User: The target is the lipopolysaccharide export protein LptA from Halomonas.

Target sequence: MKAIIYTALFSTTLFALTMPLSALAQTSQQAPVEVEADRLDLDQRAGTAVYTGDVDIRQGEMQLRGERVEIERNEAGELSKATSTGERAYLRHQVEGQDGPTEGWARRIIYHVAERRVELIDQAELIQLEDTFTGGRLEYFIDREVIQARSDVDGSEPQRIRMTLQPEQ

Starting minibinder: SRRLHIDARSNVVVTTDDASIITEDGRIKIRVQPDADDDDDDDDDARSFALIVLIAFQLAAQQ

The predicted pose of the binder on its target:
């Protein structure tokens, strides 16, 4: 116990003096990643990290919030999936070239890293440039402007898909 | 296999050149600086989460 505290105090001082310049020069994609949570559970063999308790993950304009966020790696050690759950979980990100952010809410948000695909499951809502999409399951690709809505997810009860488009003024 | 549990009672303060993990105000606070030389957008979200996982495992190994 004492060894961790002893080492960390020395390292913290040096870190604080050397970091700020690089962070100030960066856009949102190169901004620091910041995580806040009540608890973190790591399982190295399973390749999982689980953050619990009012989880807030941010990088520049990107934000992911939930009551629980699970991060998984594949056998190659690469991030493969991030799952956020809550009442509701929330995702915000900025697509380059788009005038505003994409925001999403659902009880479960799943990011499939290799496919660059986001799923919003259960009480799903997505807002993009004042356009609103709702449904039981929505999915979109973060590097493309393609949104798919489905009324049925793996034998779940069908939910109506509703779309509200606002005319540009 | 190694398992690690961190919460506010863990009293953790670990800092490297690129990252920190701190327990403060009843919370865990993690900060990770991504590689500034990579300007390719198509993997930014994946790399950021991978860095969080890697830093957390690396800091856990220093207990």
């Amino acid at each position: 116990m004492k060894a961790i505290i002893y080492t960390a105090l020395f390292s913290t001082t040096l870190f604080a003096l050397t970091m700020p310049l690089s962070a100030l020069a960066q856009t949102s994609q190169q901004a620091p990643v910041e995580v806040e949570a009540d608890r973190l559970d790591l399982d190295q063999r399973a390749g999982t990290a689980v953050y619990t308790g009012d989880v807030d993950i941010r990088q520049g304009e990107m934000q992911l919030r939930g009551e629980r966020v699970e991060i998984e790696r594949n056998e190659a050690g690469e991030l493969s999936k991030a799952t956020s759950t809550g009442e509701r979980a929330y995702l915000r990100h900025q697509v380059e070239g788009q005038d505003g952010p994409t925001e999403g809410w659902a009880r479960r948000i799943i990011y499939h890293v290799a496919e660059r695909r986001v799923e919003l499951i259960d009480q799903a809502e997505l807002i993009q440039l004042e356009d609103t999409f709702t449904g039981g399951r929505l999915e979109y690709f973060i590097d493309r402007e393609v949104i798919q809505a489905r009324s049925d997810v793996d034998g779940s009860e069908p939910q109506r898909i509703r779309m509200t488009l606002q005319p540009e003024q | 296999s190694r398992r690690l549990h961190i919460d506010a009672r863990s009293n953790v303060v670990v800092t490297t050149d690129d990252a920190s993990i701190i327990t403060e105000d009843g919370r865990i606070k993690i900060r990770v600086q991504p590689d500034a030389d990579d300007d390719d957008d198509d993997d930014d979200d994946a790399r950021s989460f991978a860095l969080i996982v890697l830093i957390a495992f690396q800091l856990a190994a220093q207990q």

All structures and binding changes here are computed predictions, not laboratory measurements.

What does S20N/R27Q/L54Y do? Of these binder residues, only R27 has steady contacts, including salt bridges with target E36 and D38.

Model: The design is computed to be strongly unfavorable, and no reliable complex emerges. Losing the positive charge beside an acidic patch may be responsible, though the edits are not separated.

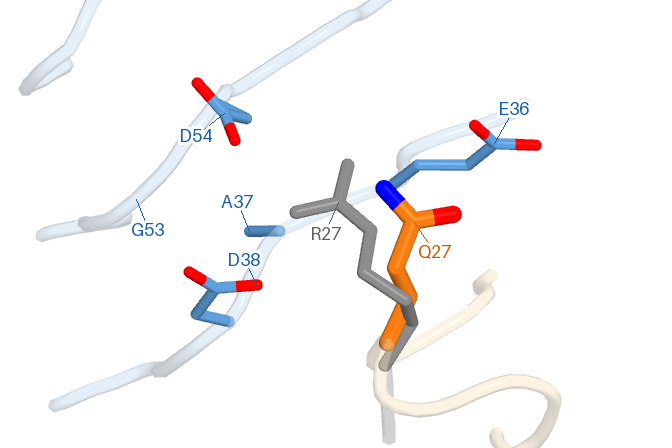
R27Q near target E36, D38 and D54, with the old side chain gray, the new one orange and target residues blue. Dashes in these pictures mark polar contacts in a single prediction; only those that persist from model to model count as bonds in the text.

User: And H5R/D45L/V53F? H5 hydrogen-bonds to target D41, D45 has no steady partner, and V53 grazes target A49.

Model: This is computed to be favorable and becomes the parent sequence, on which edits now build. The binder shifts, and R5 forms a salt bridge with target D41, despite the nearby positive R39. On the binder helix, L45 meets target M62, L91, H93 and Y111, while F53 covers target G47, T48, A49, I71 and R73. Added hydrophobic burial and charge pairing probably share the credit.

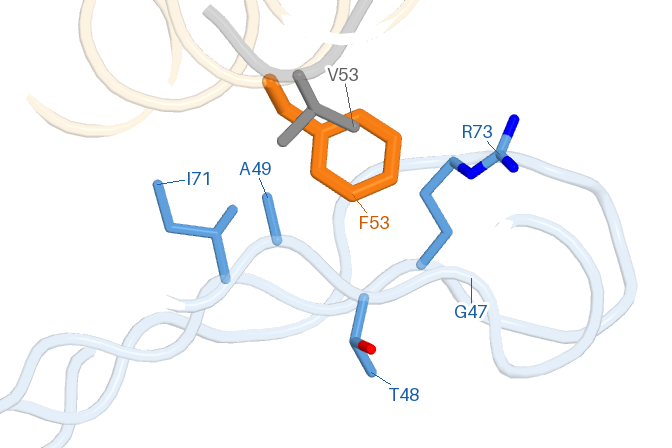
V53F beside target A49, I71 and R73.

User: What about D38S/F53L? Binder D38 brushes target Q30, and F53 covers the patch just described.

Model: It is computed to be neutral, so the parent sequence stays. S38 has no steady contact, while L53 retains target I71 and R73, which may be enough.

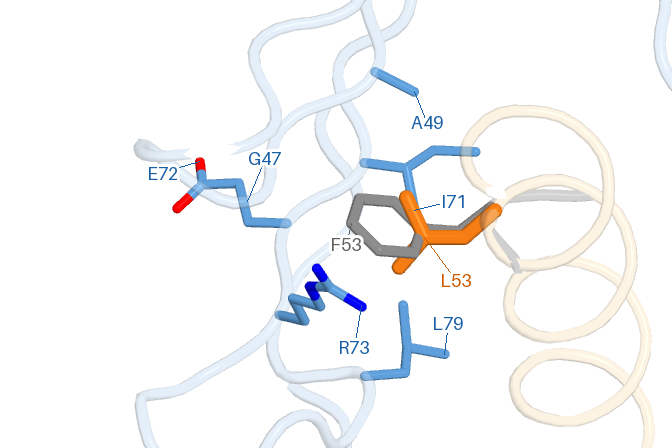
F53L near target I71 and R73, with the old binder overlaid on the new pose.

User: What about R27F alone? The arginine pairs with target D38 and hydrogen-bonds to the target backbone at G53 and D54.

Model: The edit is computed to be unfavorable and is dropped. F27 only rests against target E36, suggesting that a ring cannot replace those polar bonds.

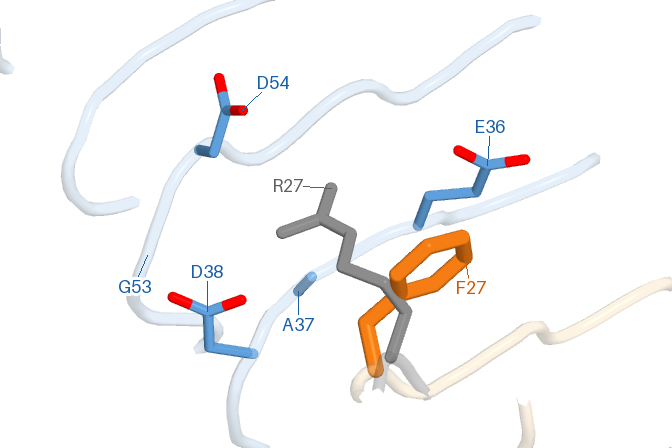
R27F beside target E36, D38, G53 and D54.

User: How does A56V fare? This helix alanine touches target L42.

Model: The computed effect is neutral, and the alanine stays. V56 also reaches target L40, apparently for little gain.

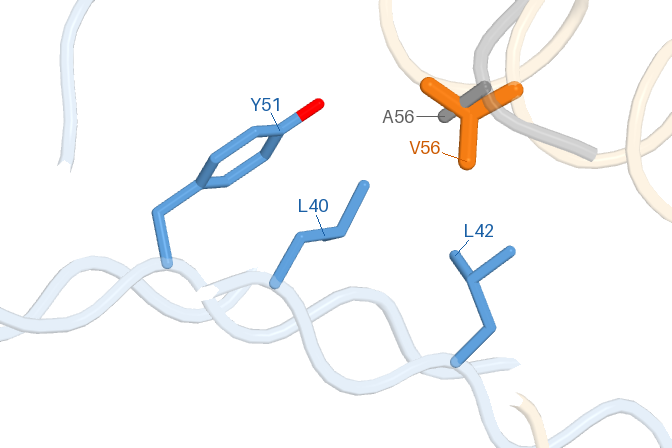
A56V near target L40, L42 and Y51.

User: And A36Y, in a loop that skims target Q30?

Model: It too is computed to be neutral and is not kept. Y36 finds no steady partner, which likely explains the indifference.

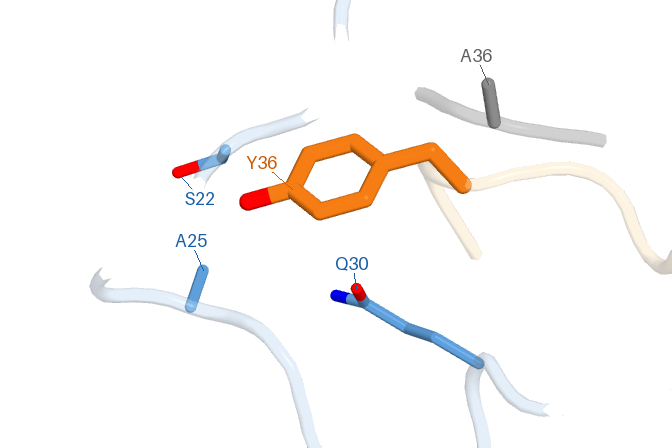
A36Y near target Q30, with the old binder overlaid on the new pose.

User: What does I30L do? This strand residue pairs its backbone with target V35 and lies against target V35 and Y51.

Model: The edit is computed to be favorable and joins the parent sequence. L30 keeps both interactions with V35 but leaves Y51. The contacts do not explain the gain.

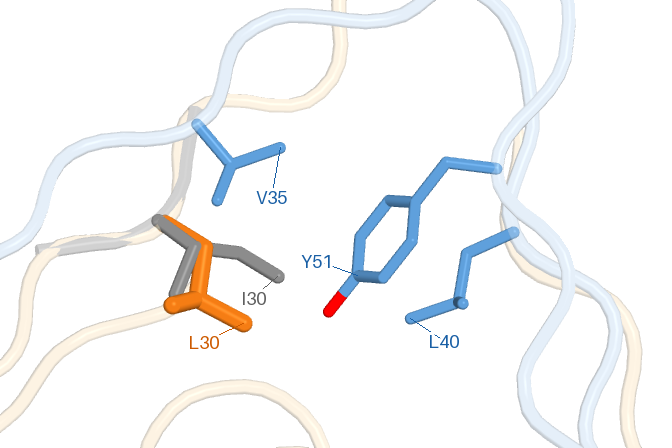
I30L beside target V35, L40 and Y51.

User: How about R31F/P34V/F53H/A56W? In order, the old residues touch the target at P32, at Q30 and A31, around I71, and at L42.

Model: Together they are computed to be strongly unfavorable and are discarded. F31 adds target E34, and H53 and W56 gain hydrogen bonds, but V34 makes only glancing contacts and H53 covers less than phenylalanine. Poorer packing or crowding by tryptophan may outweigh the new bonds.

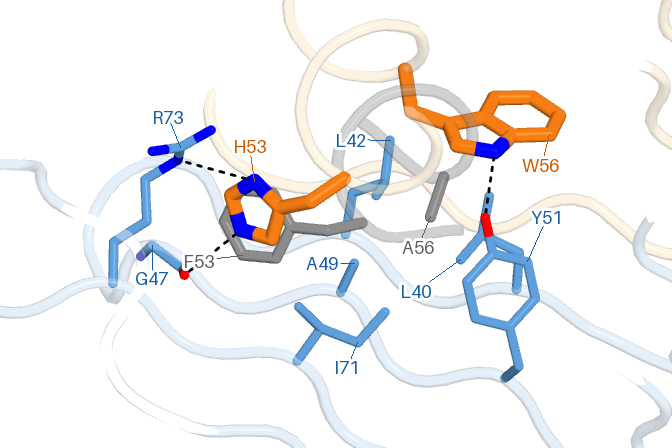
F53H/A56W among target L40, L42, Y51, I71 and R73.

User: And R27P/S48Q? R27 holds the acidic patch, while S48 touches target V33 and hydrogen-bonds to target Q59.

Model: Computed to be strongly unfavorable, this pair is dropped. The binder has no dependable placement. Proline removes both the charge and a backbone NH, so it plausibly disrupts the strand too.

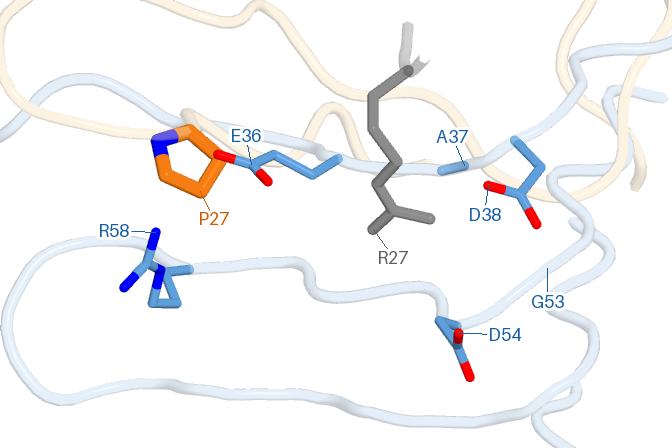
R27P near target E36, D38 and D54, with the variant overlaid on the earlier pose.

User: What about I28N/V32F/P34Y? I28 and V32 pair backbones with target A37 and V33. I28 also lies against target D38, R39 and L40, and P34 against target Q30 and A31.

Model: The parent sequence stands, as this is computed to be strongly unfavorable. No trustworthy complex is predicted. All three edits lie in or just after a pairing strand, and any might disturb it.

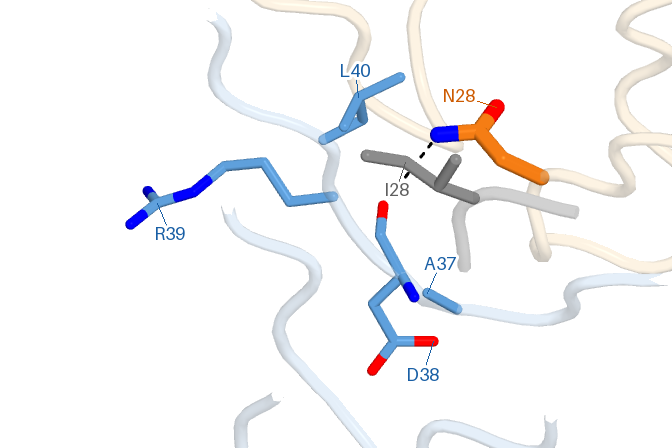
I28N beside target A37, D38, R39 and L40.

User: And L30E, where leucine rests on target V35?

Model: It is computed to be unfavorable, so leucine stays. E30 keeps the V35 contacts and hydrogen-bonds to target Y51, but partly burying a charge probably costs more than that bond returns.

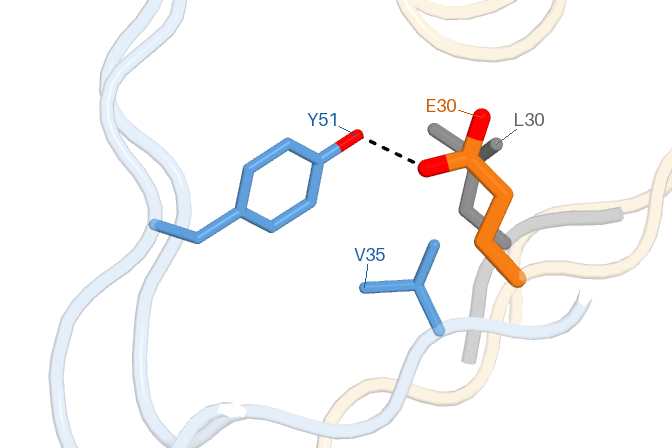
L30E beside target V35 and Y51.

User: What does I6L/R27M/I52V/F57M do? I6 pairs with target L40, and R27 with target D38. I52 touches target V33, V35, I57 and I71, and F57 touches target L42, D43, Q44 and T48.

Model: This design is computed to be strongly unfavorable and is set aside. L6 keeps its contacts, but M27 loses the polar bonds, V52 loses target I57, and M57 covers less. Given R27F, the missing arginine likely contributes.

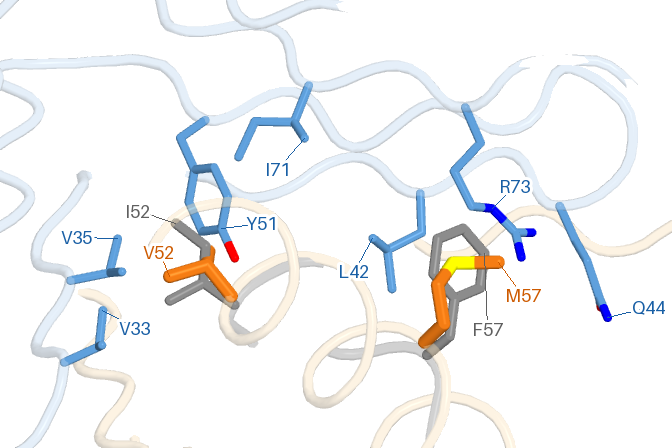
I52V/F57M among target V33, V35, L42, Q44 and I71.

User: How about A19G/D41S/F57E? A19 has no steady contact, binder D41 grazes target Q29, and F57 lies across target L42 to Q44.

Model: The combination is computed to be favorable and enters the parent sequence. E57 keeps target L42 and forms a salt bridge with target R73, while contacts at G19 and S41 are unchanged. The new charge pair is a plausible cause, though not isolated.

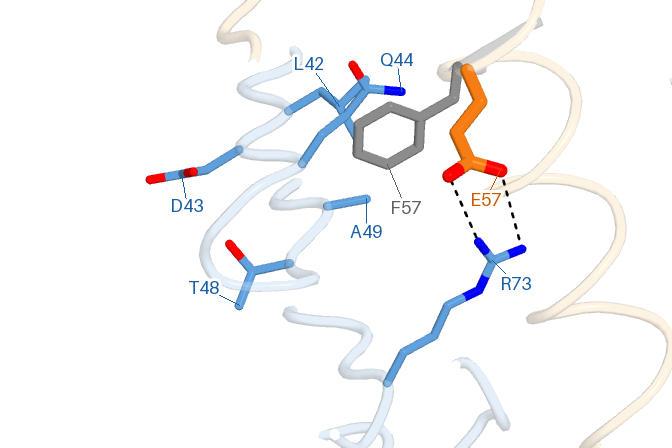
F57E near target L42, Q44 and R73.

User: And D40S/A46W? The D40 backbone hydrogen-bonds to target Q29, and A46 lightly touches target L79, Y111 and V113.

Model: These are computed to be strongly unfavorable and are not kept. W46 engages target Y111 and I142, but binder D43 loses its hydrogen bond to Y111, and S40 lacks the Q29 bond. The bulky ring may displace the neighboring loop.

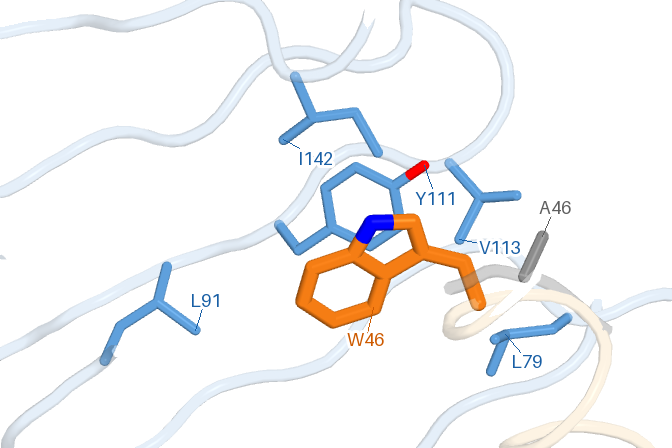
A46W near target L79, Y111 and I142.

User: What about R2N/D43S/L51R? R2 pairs backbones with target Q44, binder D43 hydrogen-bonds to target Y111, and L51 brushes target V33.

Model: The computed result is strongly unfavorable, leaving the parent sequence unchanged. N2 keeps the pairing, S43 loses Y111, and R51 makes only faint contacts. The lost bond, or a charge beside hydrophobic V33, could be responsible.

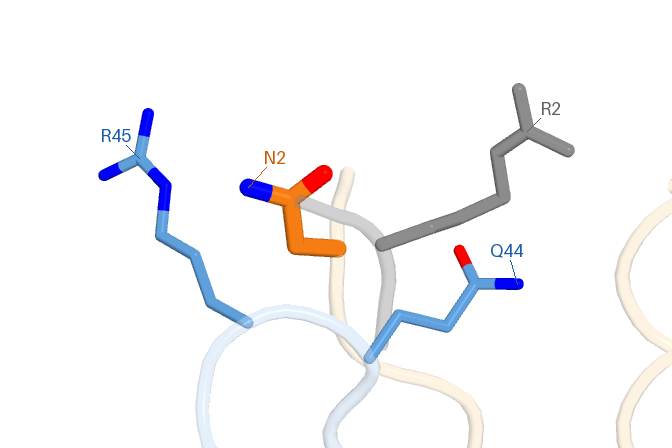
R2N beside target Q44 and R45.

User: How does R2N/A8G/S48M/I52L fare? R2 pairs with target Q44, A8 grazes target D38, S48 meets target V33 and Q59, and I52 sits among target V33, V35, Y51, I57 and I71.

Model: It is computed to be favorable and becomes the parent sequence. G8 gains a backbone hydrogen bond with target D38, and M48 trades the Q59 bond for packing against target I57 and M62. N2 and L52 keep the earlier contacts. Longer strand pairing and extra burial may both help, and R2N seems unlikely to explain the previous setback alone.

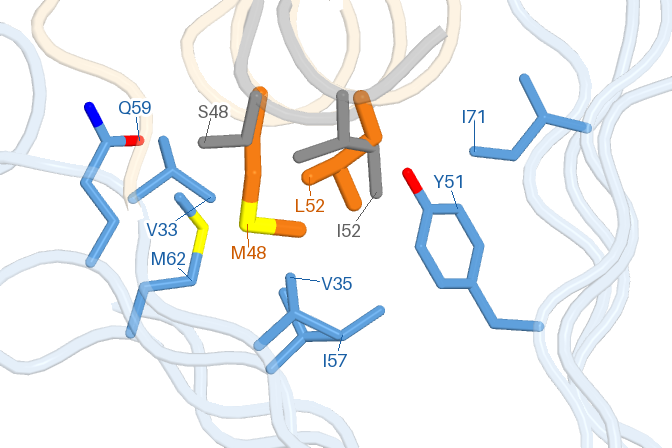
S48M/I52L among target V33, V35, I57 and M62.

User: And R5H/R27G/D42Y/F49G? The first three form salt bridges with target D41, D38 and R116, respectively. F49 nestles among target L64, I71, L79, A82 and Y111.

Model: This set is computed to be strongly unfavorable and is discarded. H5 and Y42 still make hydrogen bonds, but all three salt bridges vanish and both glycines hardly reach the target. Lost charge pairing and an emptied pocket probably add up.

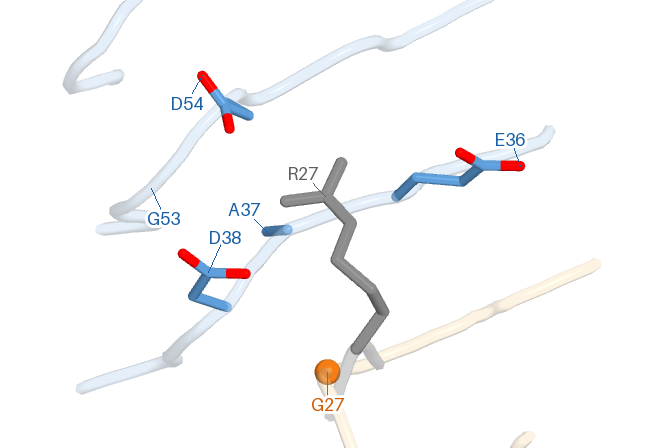
R27G near target E36, D38 and D54.

User: What does D17K/L54N do? Neither old residue touches the target steadily.

Model: The pair is computed to be favorable and is carried forward. N54 hydrogen-bonds to target R73, which may explain the gain, although K17 could act through overall charge without making a steady contact.

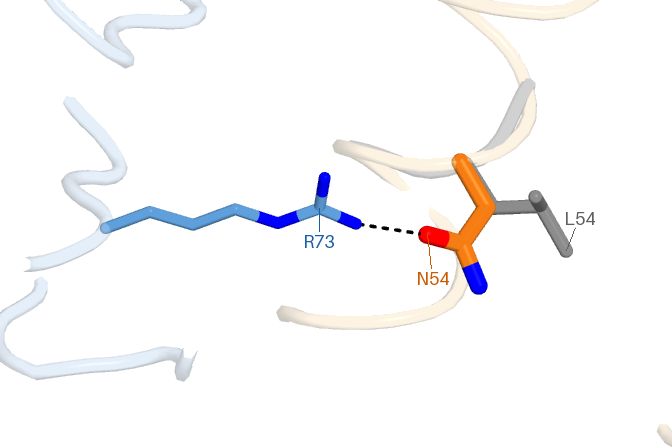
L54N beside target R73.

User: And V12F/L30E/A61K? Only L30 has steady contacts, with target V35 and Y51.

Model: This is computed to be strongly unfavorable and is dropped. The binder shifts: F12 takes over pairing with V35, E30 and K61 lack steady partners, and R27 loses its salt bridge. Glutamate, already unfavorable alone, may combine with F12 to promote a different strand pairing.

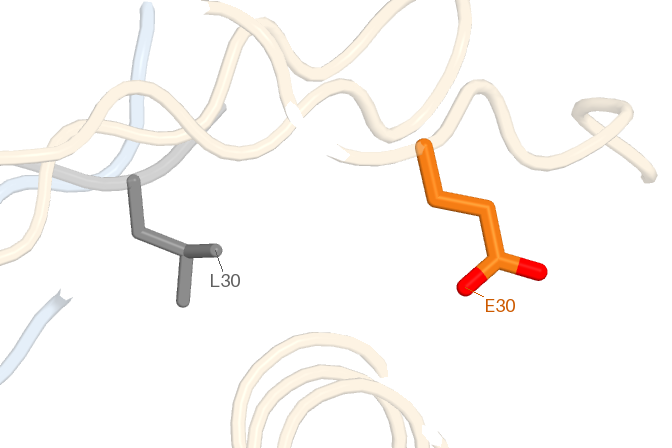
L30E with the old binder overlaid on the new pose and no target residue close enough to draw.

User: Which design is best overall?

Model: The one that adds D17K/L54N is computed to be far more favorable than the start, with a confidently predicted interface. It carries R2N/H5R/A8G/D17K/A19G/I30L/D41S/D45L/S48M/I52L/V53F/L54N/F57E.

Final sequence: SNRLRIDGRSNVVVTTKDGSIITEDGRIKLRVQPDADDDDSDDDLARMFALLFNIAEQLAAQQ

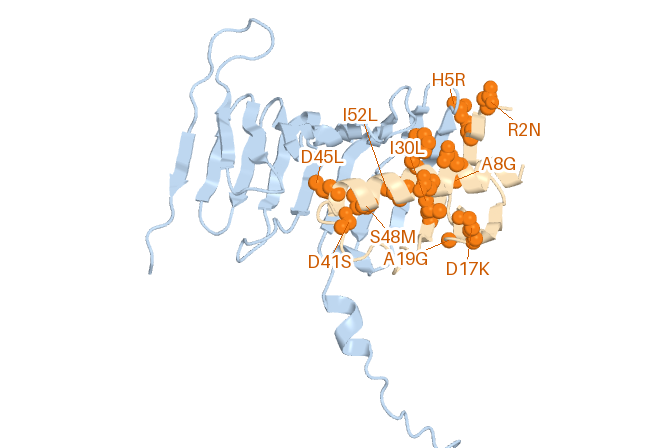
The final complex, with the target pale blue, the binder pale orange and changed side chains as orange spheres.

User: What does this target want from a binder?

Model: The predictions favor two stretches of backbone pairing: binder positions 2 to 8 along target Q44 to D38, and positions 28 to 32 along target A37 to V33. Alongside them, they favor arginine at binder position 27 for the acidic patch and leucine at 30 against target V35.

On the binder helix, they favor hydrophobic side chains at 45, 48, 49, 52 and 53, where leucine appears to serve about as well as phenylalanine at 53. Polar partners complete the interface: R5 for target D41, D43 for target Y111, and N54 and E57 for target R73. Most of these preferences are inferred from combined edits.

The predictions argue against replacing R27 or putting glutamate at 30 and, less certainly, against disturbing positions 28 to 34, adding tryptophan at 46 or 56, or removing the ring at 49.